Side-chain replacements in a minibinder against a DinB-like protein

A loop phenylalanine, with a tyrosine beside it and histidines and acidic residues nearby, marks the binding site on the target, a DinB-like domain-containing protein from Candidatus Marsarchaeota. The binder is a helical miniprotein of 73 residues. Every structure and binding effect described here is predicted by computation, not measured.

Target sequence: MLGYEELFDYFKRERDKIVSALEKMPLDEFTRNRELSFYSIKDVLVHTVLVEDNWLHYRAAGRGEAQVKFDDFKSLDDVRRYMREVDQKTHELFKRLKPEDLRKEVRRVYPDGRVSVYTLEQVLYHVPIEVIYHYGEIFAEFWRMNVDAPYYSYLNYSKDKEK

Starting binder sequence: MEEYVRRARAIANNASLSDKEIDDRLTAMLDGMSEDDIRELVRILRREARKNPEWDKAYKIVHNIGYFMYDIP

The predicted pose of the binder on its target:
């Protein structure tokens, strides 16, 4: 059965391929407004890292909300630094998680006082699903630009893991 | 709603304000609004920014605050 750690490993490998393709993209194409969900390819990419950071390392940790500004990220290298920071935090989290932790409560507290309650397990599956959804926006831009799309399906991943 | 839209642009584009002052004023404005009104404001600013880049700053800042407050897409 597919567990959350395998799903995180898969999307991080897909991300590596996306990042490699983005290394060749001119900075002005990376950062310009493309009318995506968060404007530019850069902003969508930052958003995907923030989803992981905010849910796992702030909300699930009882530390409020991540304080991240999209305009603080000027280049792919800025985003890579954020990726490395969050990857390390997630790596350390996964090392200490036990099966019983999956049932722990994660609270989403809104400014109006409403609270939504989830299990940690729900959050662990939410993050990669949300991230992969947004990678679709980036692939659409690669196709529009006639750039070799760095498609890496879960089936590709599953065959690679058999080896 | 028209007043919030006008204020958002005026605050965001005010050359006399620092980035922190702009953030603080727009956060205060959004704190006084319901989630539904913030969602509508973001939608309107997104539409205006698609027509005219003078709206980009207002849209980006308001959307960012709304995202952190209420997950506004």

The binder works mainly through its fourth helix. Its His63 and Tyr67 rest against that phenylalanine, target Phe38, while its residues 68 to 71 meet the target segment from Arg108 to Asp112. Each design is made from the current lead, the best-ranked sequence so far, and all replacements are in the binder.

The first design combines p.Arg50Asp and p.Phe68Glu, and it ranks worse than the starting binder. In helix 3, Asp50 puts a negative charge near target Glu35, where arginine had packed. In helix 4, Glu68 keeps the backbone hydrogen bond to target Arg108 but loses contact with target Leu50. Either charge repulsion or a carboxylate in nonpolar surroundings could be responsible.

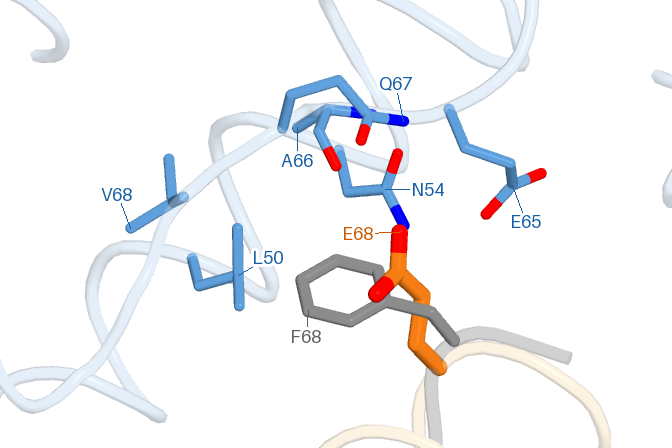
The p.Phe68Glu site, with the old side chain in gray, the new in orange, and target residues including Leu50, Ala66 and Val68 in blue. Each close-up shows one of several predicted models, with close polar atoms joined by dashes; the text counts only contacts that most of the models share.

With p.Met69Phe, predicted affinity decreases sharply. In the current lead, Met69 lies against target Pro111 and hydrogen-bonds through its backbone to target Arg108. The variant cannot be placed reliably on the target, so it is only an inference that a rigid ring fits poorly where flexible methionine sits.

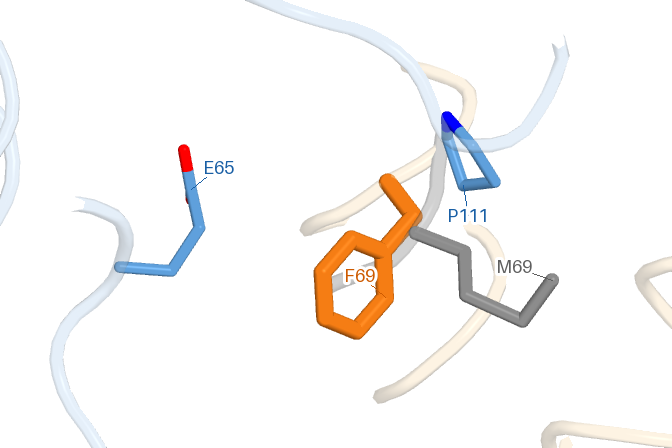
The p.Met69Phe replacement with target Glu65 and Pro111.

The predicted effect of p.Lys60Met is negative. Both side chains reach from helix 4 to target Tyr39, but methionine is uncharged, and binder Asp19 now lies close to the similarly charged target Asp71. This acidic part of the target probably favors a positive partner.

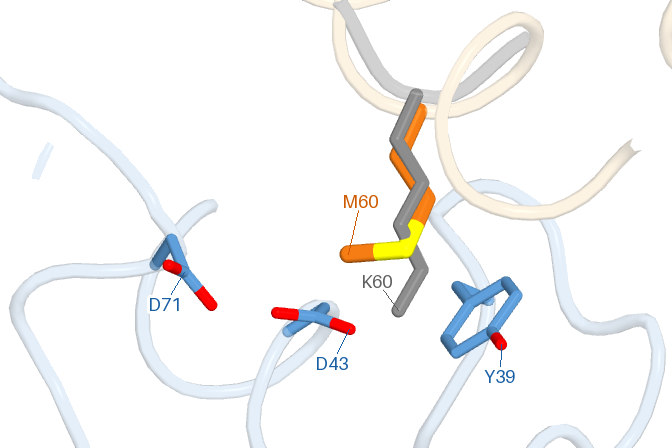
Target Tyr39, Asp43 and Asp71 around p.Lys60Met.

A design carrying p.Asn64Trp ranks worse. Asn64, in helix 4, touches target Phe70, whereas tryptophan spreads over target Leu50 and Lys69 as well. The wider contact brings no benefit, which suggests that a small, neutral, polar side chain suits this position.

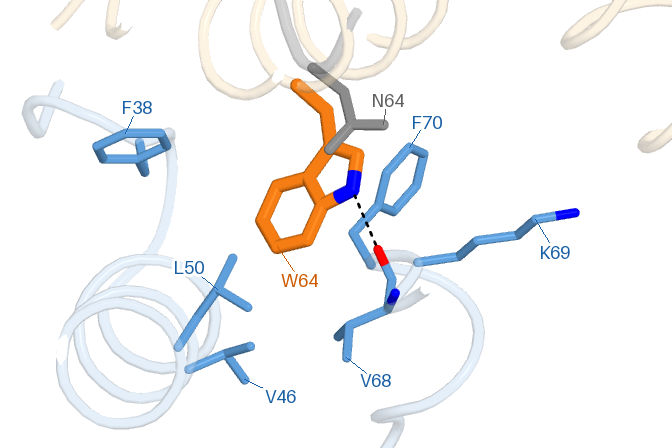
The p.Asn64Trp replacement among target residues including Leu50, Lys69 and Phe70.

When p.Lys60Arg and p.Pro73Gln are made together, predicted affinity increases. Arg60 stays against target Tyr39 and adds a salt bridge to target Asp71. At the binder's C-terminus, where proline had no steady partner, Gln73 lies against target Phe38 and hydrogen-bonds to target Glu130 and His134. An amide can both donate and accept hydrogen bonds, which suits such a mixed polar patch. Either replacement may supply the gain, and both enter the current lead.

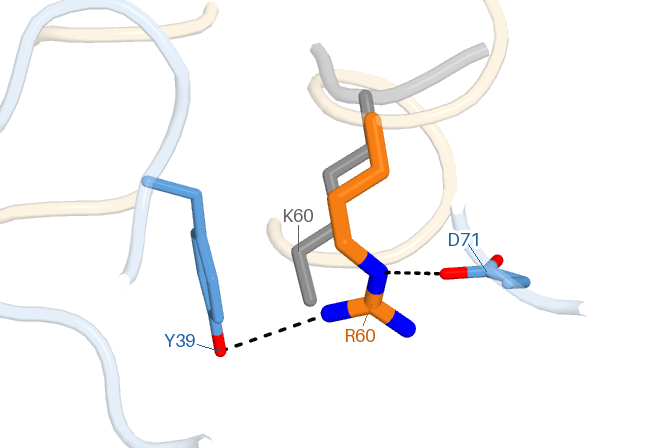
The p.Lys60Arg replacement with target Tyr39 and Asp71.

The replacement p.Arg50Asn has a positive predicted effect. In the current lead, Arg50 touches target Glu35 and forms a salt bridge with it. Asparagine keeps the packing and trades the bridge for a hydrogen bond to target Asn33. A short amide may match this loop better than a long, flexible cation does. This design becomes the current lead.

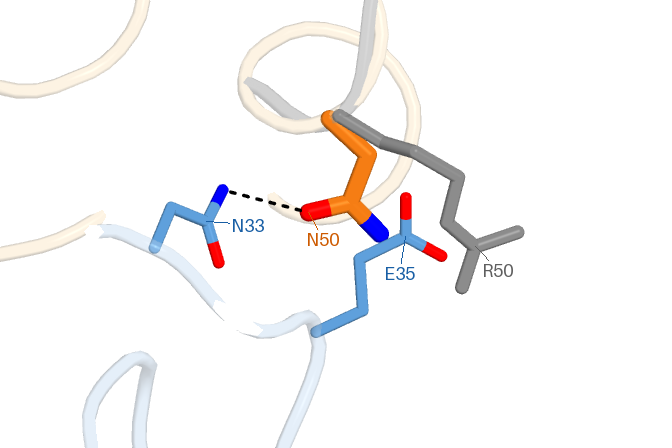
Target Asn33 and Glu35 beside p.Arg50Asn.

Pairing p.Asp23Trp with p.Asn52Asp leaves predicted affinity about the same. In helix 2, Trp23 lies against target Lys69, with which aspartate had formed a salt bridge, while binder loop residue 52 has no lasting contact in either form. Binder Asn64 gains a hydrogen bond to the backbone of target Val68, and binder Phe68 leaves target Leu50 and Ala66 for Gln67. Gains and losses may cancel, and the current lead is unchanged.

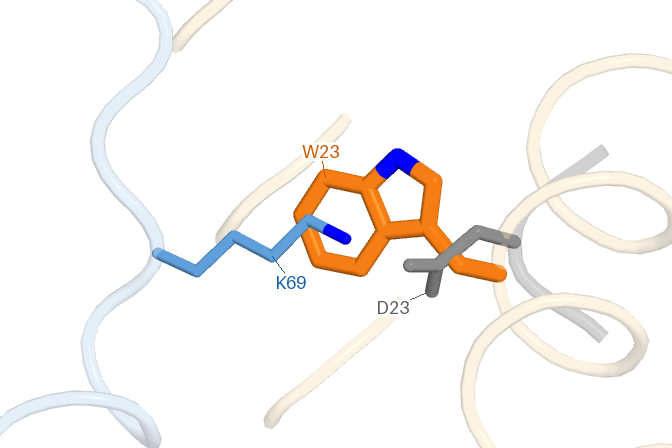
The p.Asp23Trp replacement with target Lys69.

The design with p.Ala49Thr and p.Ile72Trp ranks far worse. Ala49 in helix 3 only grazes target Asn33, and Ile72 in the binder's tail only brushes target Phe38. Both replacements add bulk, but no dependable model of the complex emerges, so contacts cannot explain the loss.

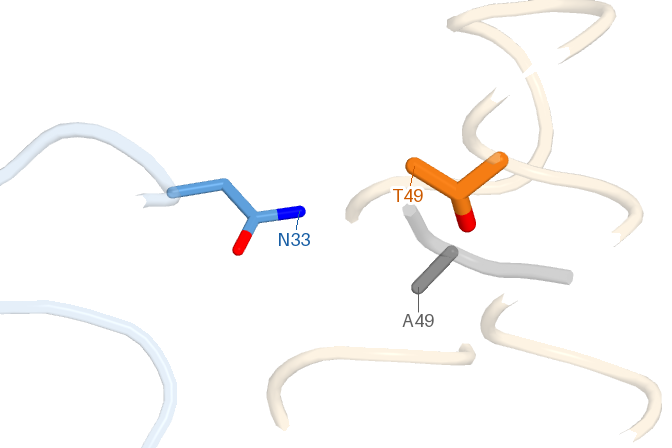
Target Asn33 beside p.Ala49Thr.

With p.Phe68Tyr and p.Gln73Asn, predicted affinity decreases. Tyr68 retains the contacts of phenylalanine, adds packing against target Glu65 and Gln67, and hydrogen-bonds to the backbone of target Val68. Asn73 still touches target Phe38 but loses the hydrogen bonds to target Glu130 and His134. The shorter amide probably cannot reach them, although the tyrosine may carry a cost of its own.

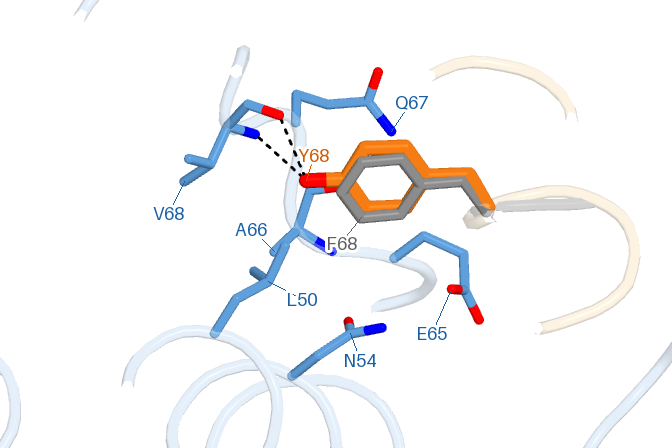
The p.Phe68Tyr replacement with target Leu50, Asn54 and Glu65 through Val68.

For p.Asn64Tyr, the predicted effect is negative. In the current lead, Asn64 hydrogen-bonds to the backbone of target Phe70. Tyrosine instead leans on that residue and bonds to target Asp43. Binder Tyr67 gains a hydrogen bond to target His47, while binder Phe68 loses target Ala66. The new bonds apparently do not make up for displacing a compact amide.

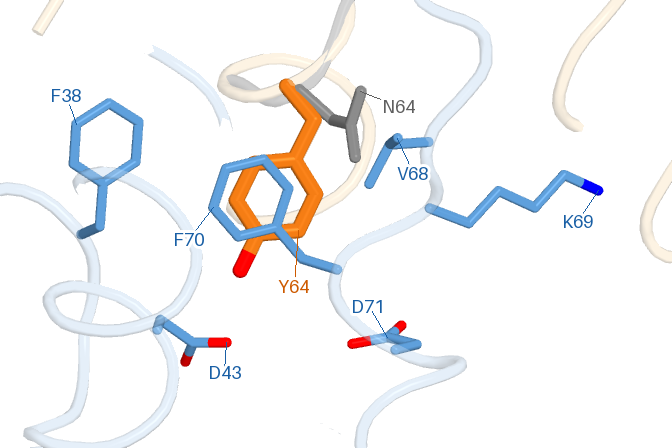
Target residues including Asp43, Val68 and Phe70 around p.Asn64Tyr.

Together, p.Arg46Lys and p.Gln73Glu have an essentially neutral predicted effect. In helix 3, residue 46 shifts its hydrogen bond from the backbone of target Ser37 to that of Leu36. Glu73 stays on target Phe38 and bonds to target His47 and His134, but brings its charge near target Glu130. Bonding to the histidines may offset that repulsion. Neither replacement is kept.

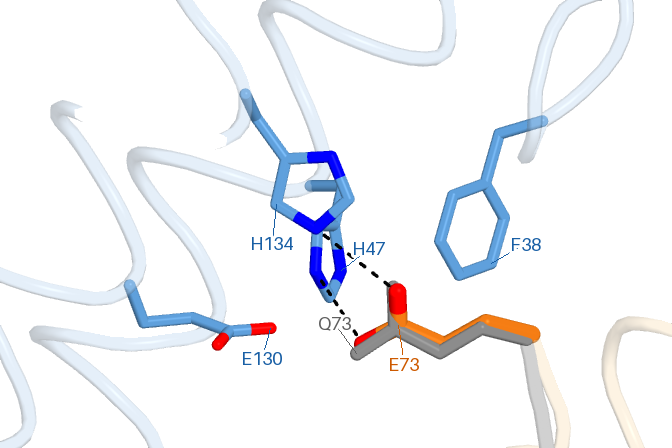
The p.Gln73Glu replacement with target Phe38, His47, Glu130 and His134.

The design bearing p.Asn64Leu ranks far worse. Leucine touches target Phe70, but its side chain cannot hydrogen-bond to the backbone there, and binder Phe68 loses contact with target Val68. Since leucine and asparagine are similar in size, the result points to the polar amide as the important feature.

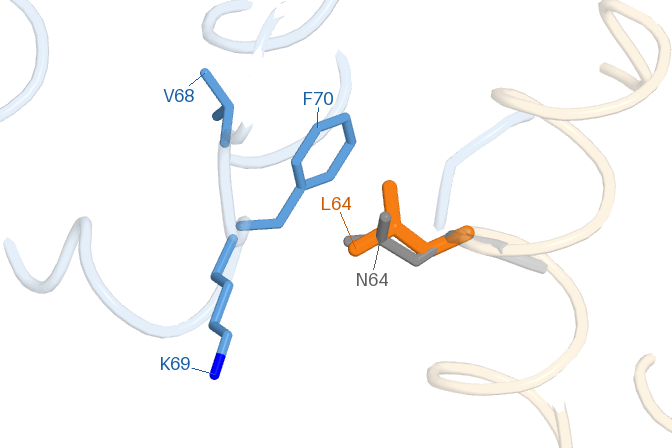
Target Val68, Lys69 and Phe70 around p.Asn64Leu.

Combining p.Arg60Phe with p.Gln73His gives a strongly negative predicted effect. Arg60 in the current lead forms salt bridges with target Asp43 and Asp71, whereas phenylalanine merely rests against them and target Phe70. Binder Asn64 also loses its hydrogen bond, and binder Phe68 parts from target Ala66 and Val68. His73 preserves the contacts of glutamine, so position 60 is the likelier cause, though this design does not isolate it.

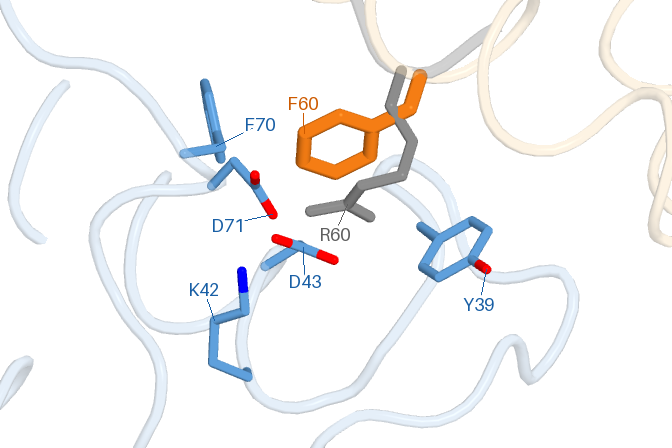
The p.Arg60Phe replacement with target Tyr39, Lys42, Asp43, Phe70 and Asp71.

With p.Asn64Asp and p.Tyr67Ile, predicted affinity decreases greatly. Asp64 touches target Phe70 without the backbone hydrogen bond, perhaps because a carboxylate lacks the amide's donor group. Ile67 keeps target Phe38 but exchanges target His47 and Leu50 for Phe70. Binder Phe68 also moves off target Leu50, Ala66 and Val68 onto Glu65. The loss cannot be assigned to either replacement alone.

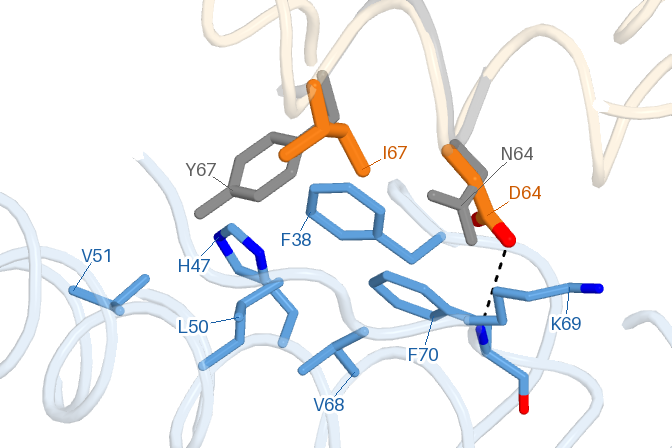
The p.Tyr67Ile and p.Asn64Asp replacements among target residues including Phe38, His47, Leu50 and Phe70.

A design with p.Asn50Ser and p.Gln73Ile ranks worse. Ser50 still touches target Glu35 but no longer bonds to target Asn33. Ile73 likewise remains on target Phe38 without bonding to target Glu130 or His134. Packing survives at both sites, so the missing hydrogen bonds at one or both are a plausible cause.

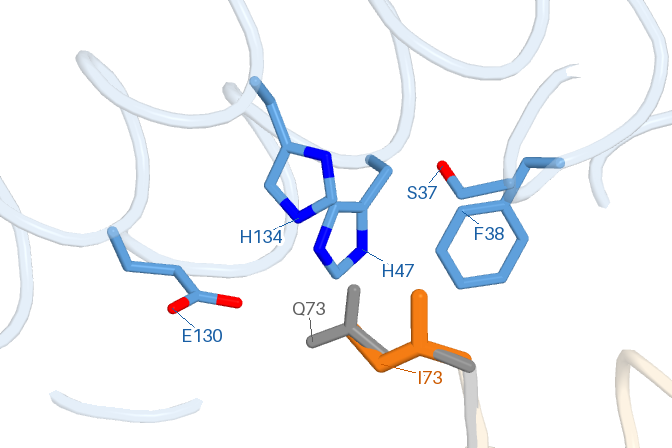
Target Ser37, Phe38, His47, Glu130 and His134 around p.Gln73Ile.

On its own, p.Arg60His has a large negative predicted effect. Histidine touches target Tyr39 and Asp43 and hydrogen-bonds to the latter, but the salt bridges to target Asp43 and Asp71 disappear. It is shorter than arginine and mostly uncharged, which supports the inference that this position needs both reach and positive charge.

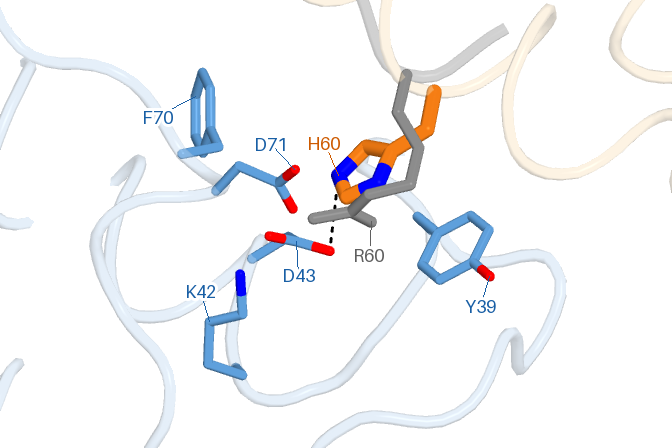
The p.Arg60His replacement among target residues including Tyr39, Asp43 and Asp71.

When p.Asp23Trp is paired with p.Phe68Leu, predicted affinity increases. Trp23 again exchanges a salt bridge for packing against target Lys69. Leu68 keeps the backbone bond to target Arg108 while giving up target Leu50, Ala66 and Val68, and binder Asn64 gains a hydrogen bond to the backbone of target Val68. That bond also appears in the earlier, neutral Trp23 design, so the contacts do not fully explain the gain. The comparison hints at a role for leucine without isolating it. Both replacements join the current lead.

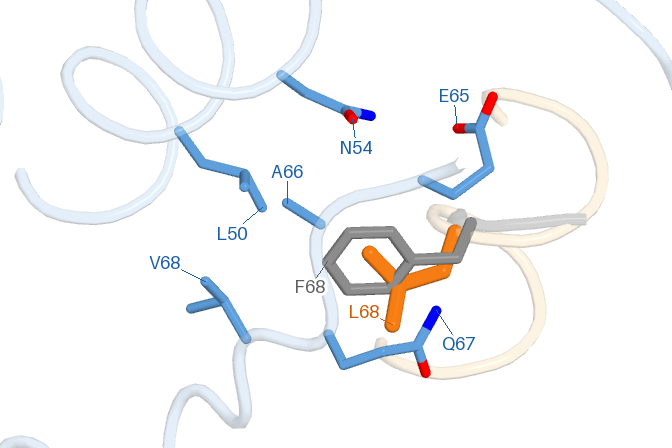
The p.Phe68Leu replacement with target Leu50, Asn54 and Glu65 through Val68.

The design combining p.Glu35Tyr and p.Asn50Arg ranks worse. In helix 3, binder Glu35 forms a salt bridge with target Arg114 despite lying near target Asp112, whereas tyrosine hardly reaches Arg114. Arg50 regains its salt bridge to the target's own Glu35 and loses the hydrogen bond to target Asn33. This reverses an earlier favorable step, although Tyr35 may also contribute.

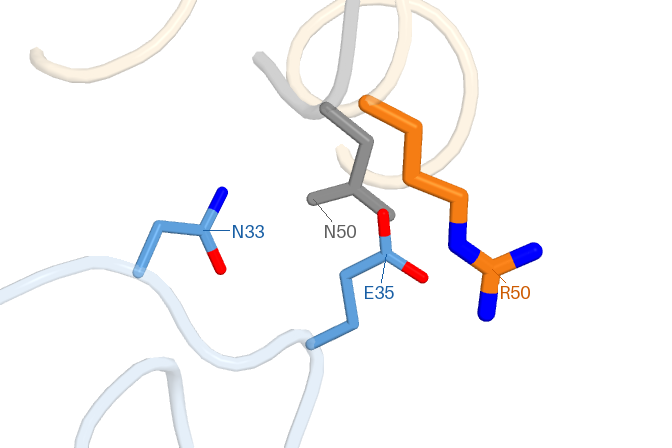
Target Asn33 and Glu35 beside p.Asn50Arg.

The best design overall therefore carries p.Asp23Trp, p.Arg50Asn, p.Lys60Arg, p.Phe68Leu and p.Pro73Gln. It ranks far better than the starting binder, and its interface is predicted with confidence.

Final binder sequence: MEEYVRRARAIANNASLSDKEIWDRLTAMLDGMSEDDIRELVRILRREANKNPEWDKAYRIVHNIGYLMYDIQ

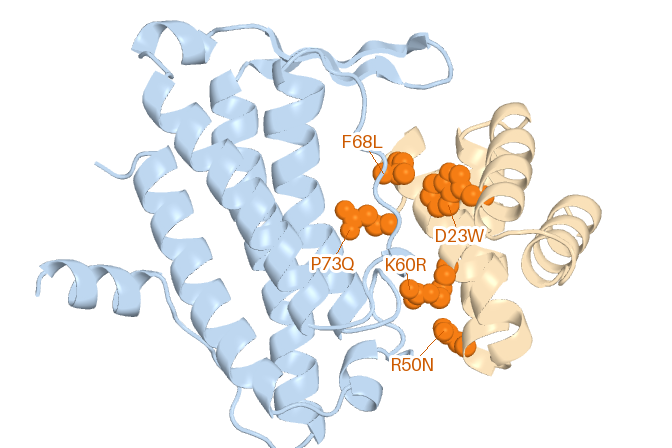
The whole final complex, with the target in pale blue, the binder in pale orange, and side chains that differ from the start as orange spheres.

The predictions favor a binder whose fourth helix and tail carry the interface. Position 60 does best with a long cation, arginine, facing target Asp43 and Asp71. Position 64 favors asparagine, which bonds to the backbone of target Val68 and Phe70. Position 73 favors a polar side chain with the reach of glutamine for target Glu130 and His134, and glutamate appears tolerable. In helix 3, position 50 favors asparagine beside target Asn33. Binder Trp23 and Leu68 are favored as a pair, so position 68 need not be aromatic.

Around these, the best-ranked design keeps binder His63 and Tyr67 on target Phe38, binder Met69 and Tyr70 around target Pro111, and salt bridges from binder Asp71 to target Arg59 and Arg108 and from binder Glu35 to target Arg114. Of these binder residues, only Met69 is tested alone. The predictions disfavor an uncharged residue at binder position 60, aromatic or nonpolar residues at 64, and phenylalanine at 69. Less certainly, because the evidence comes from paired replacements, they disfavor short or nonpolar residues at 73 and added bulk at 49 or 72. On this target, well-placed charges and hydrogen bonds tend to do more for predicted affinity than broader contact does.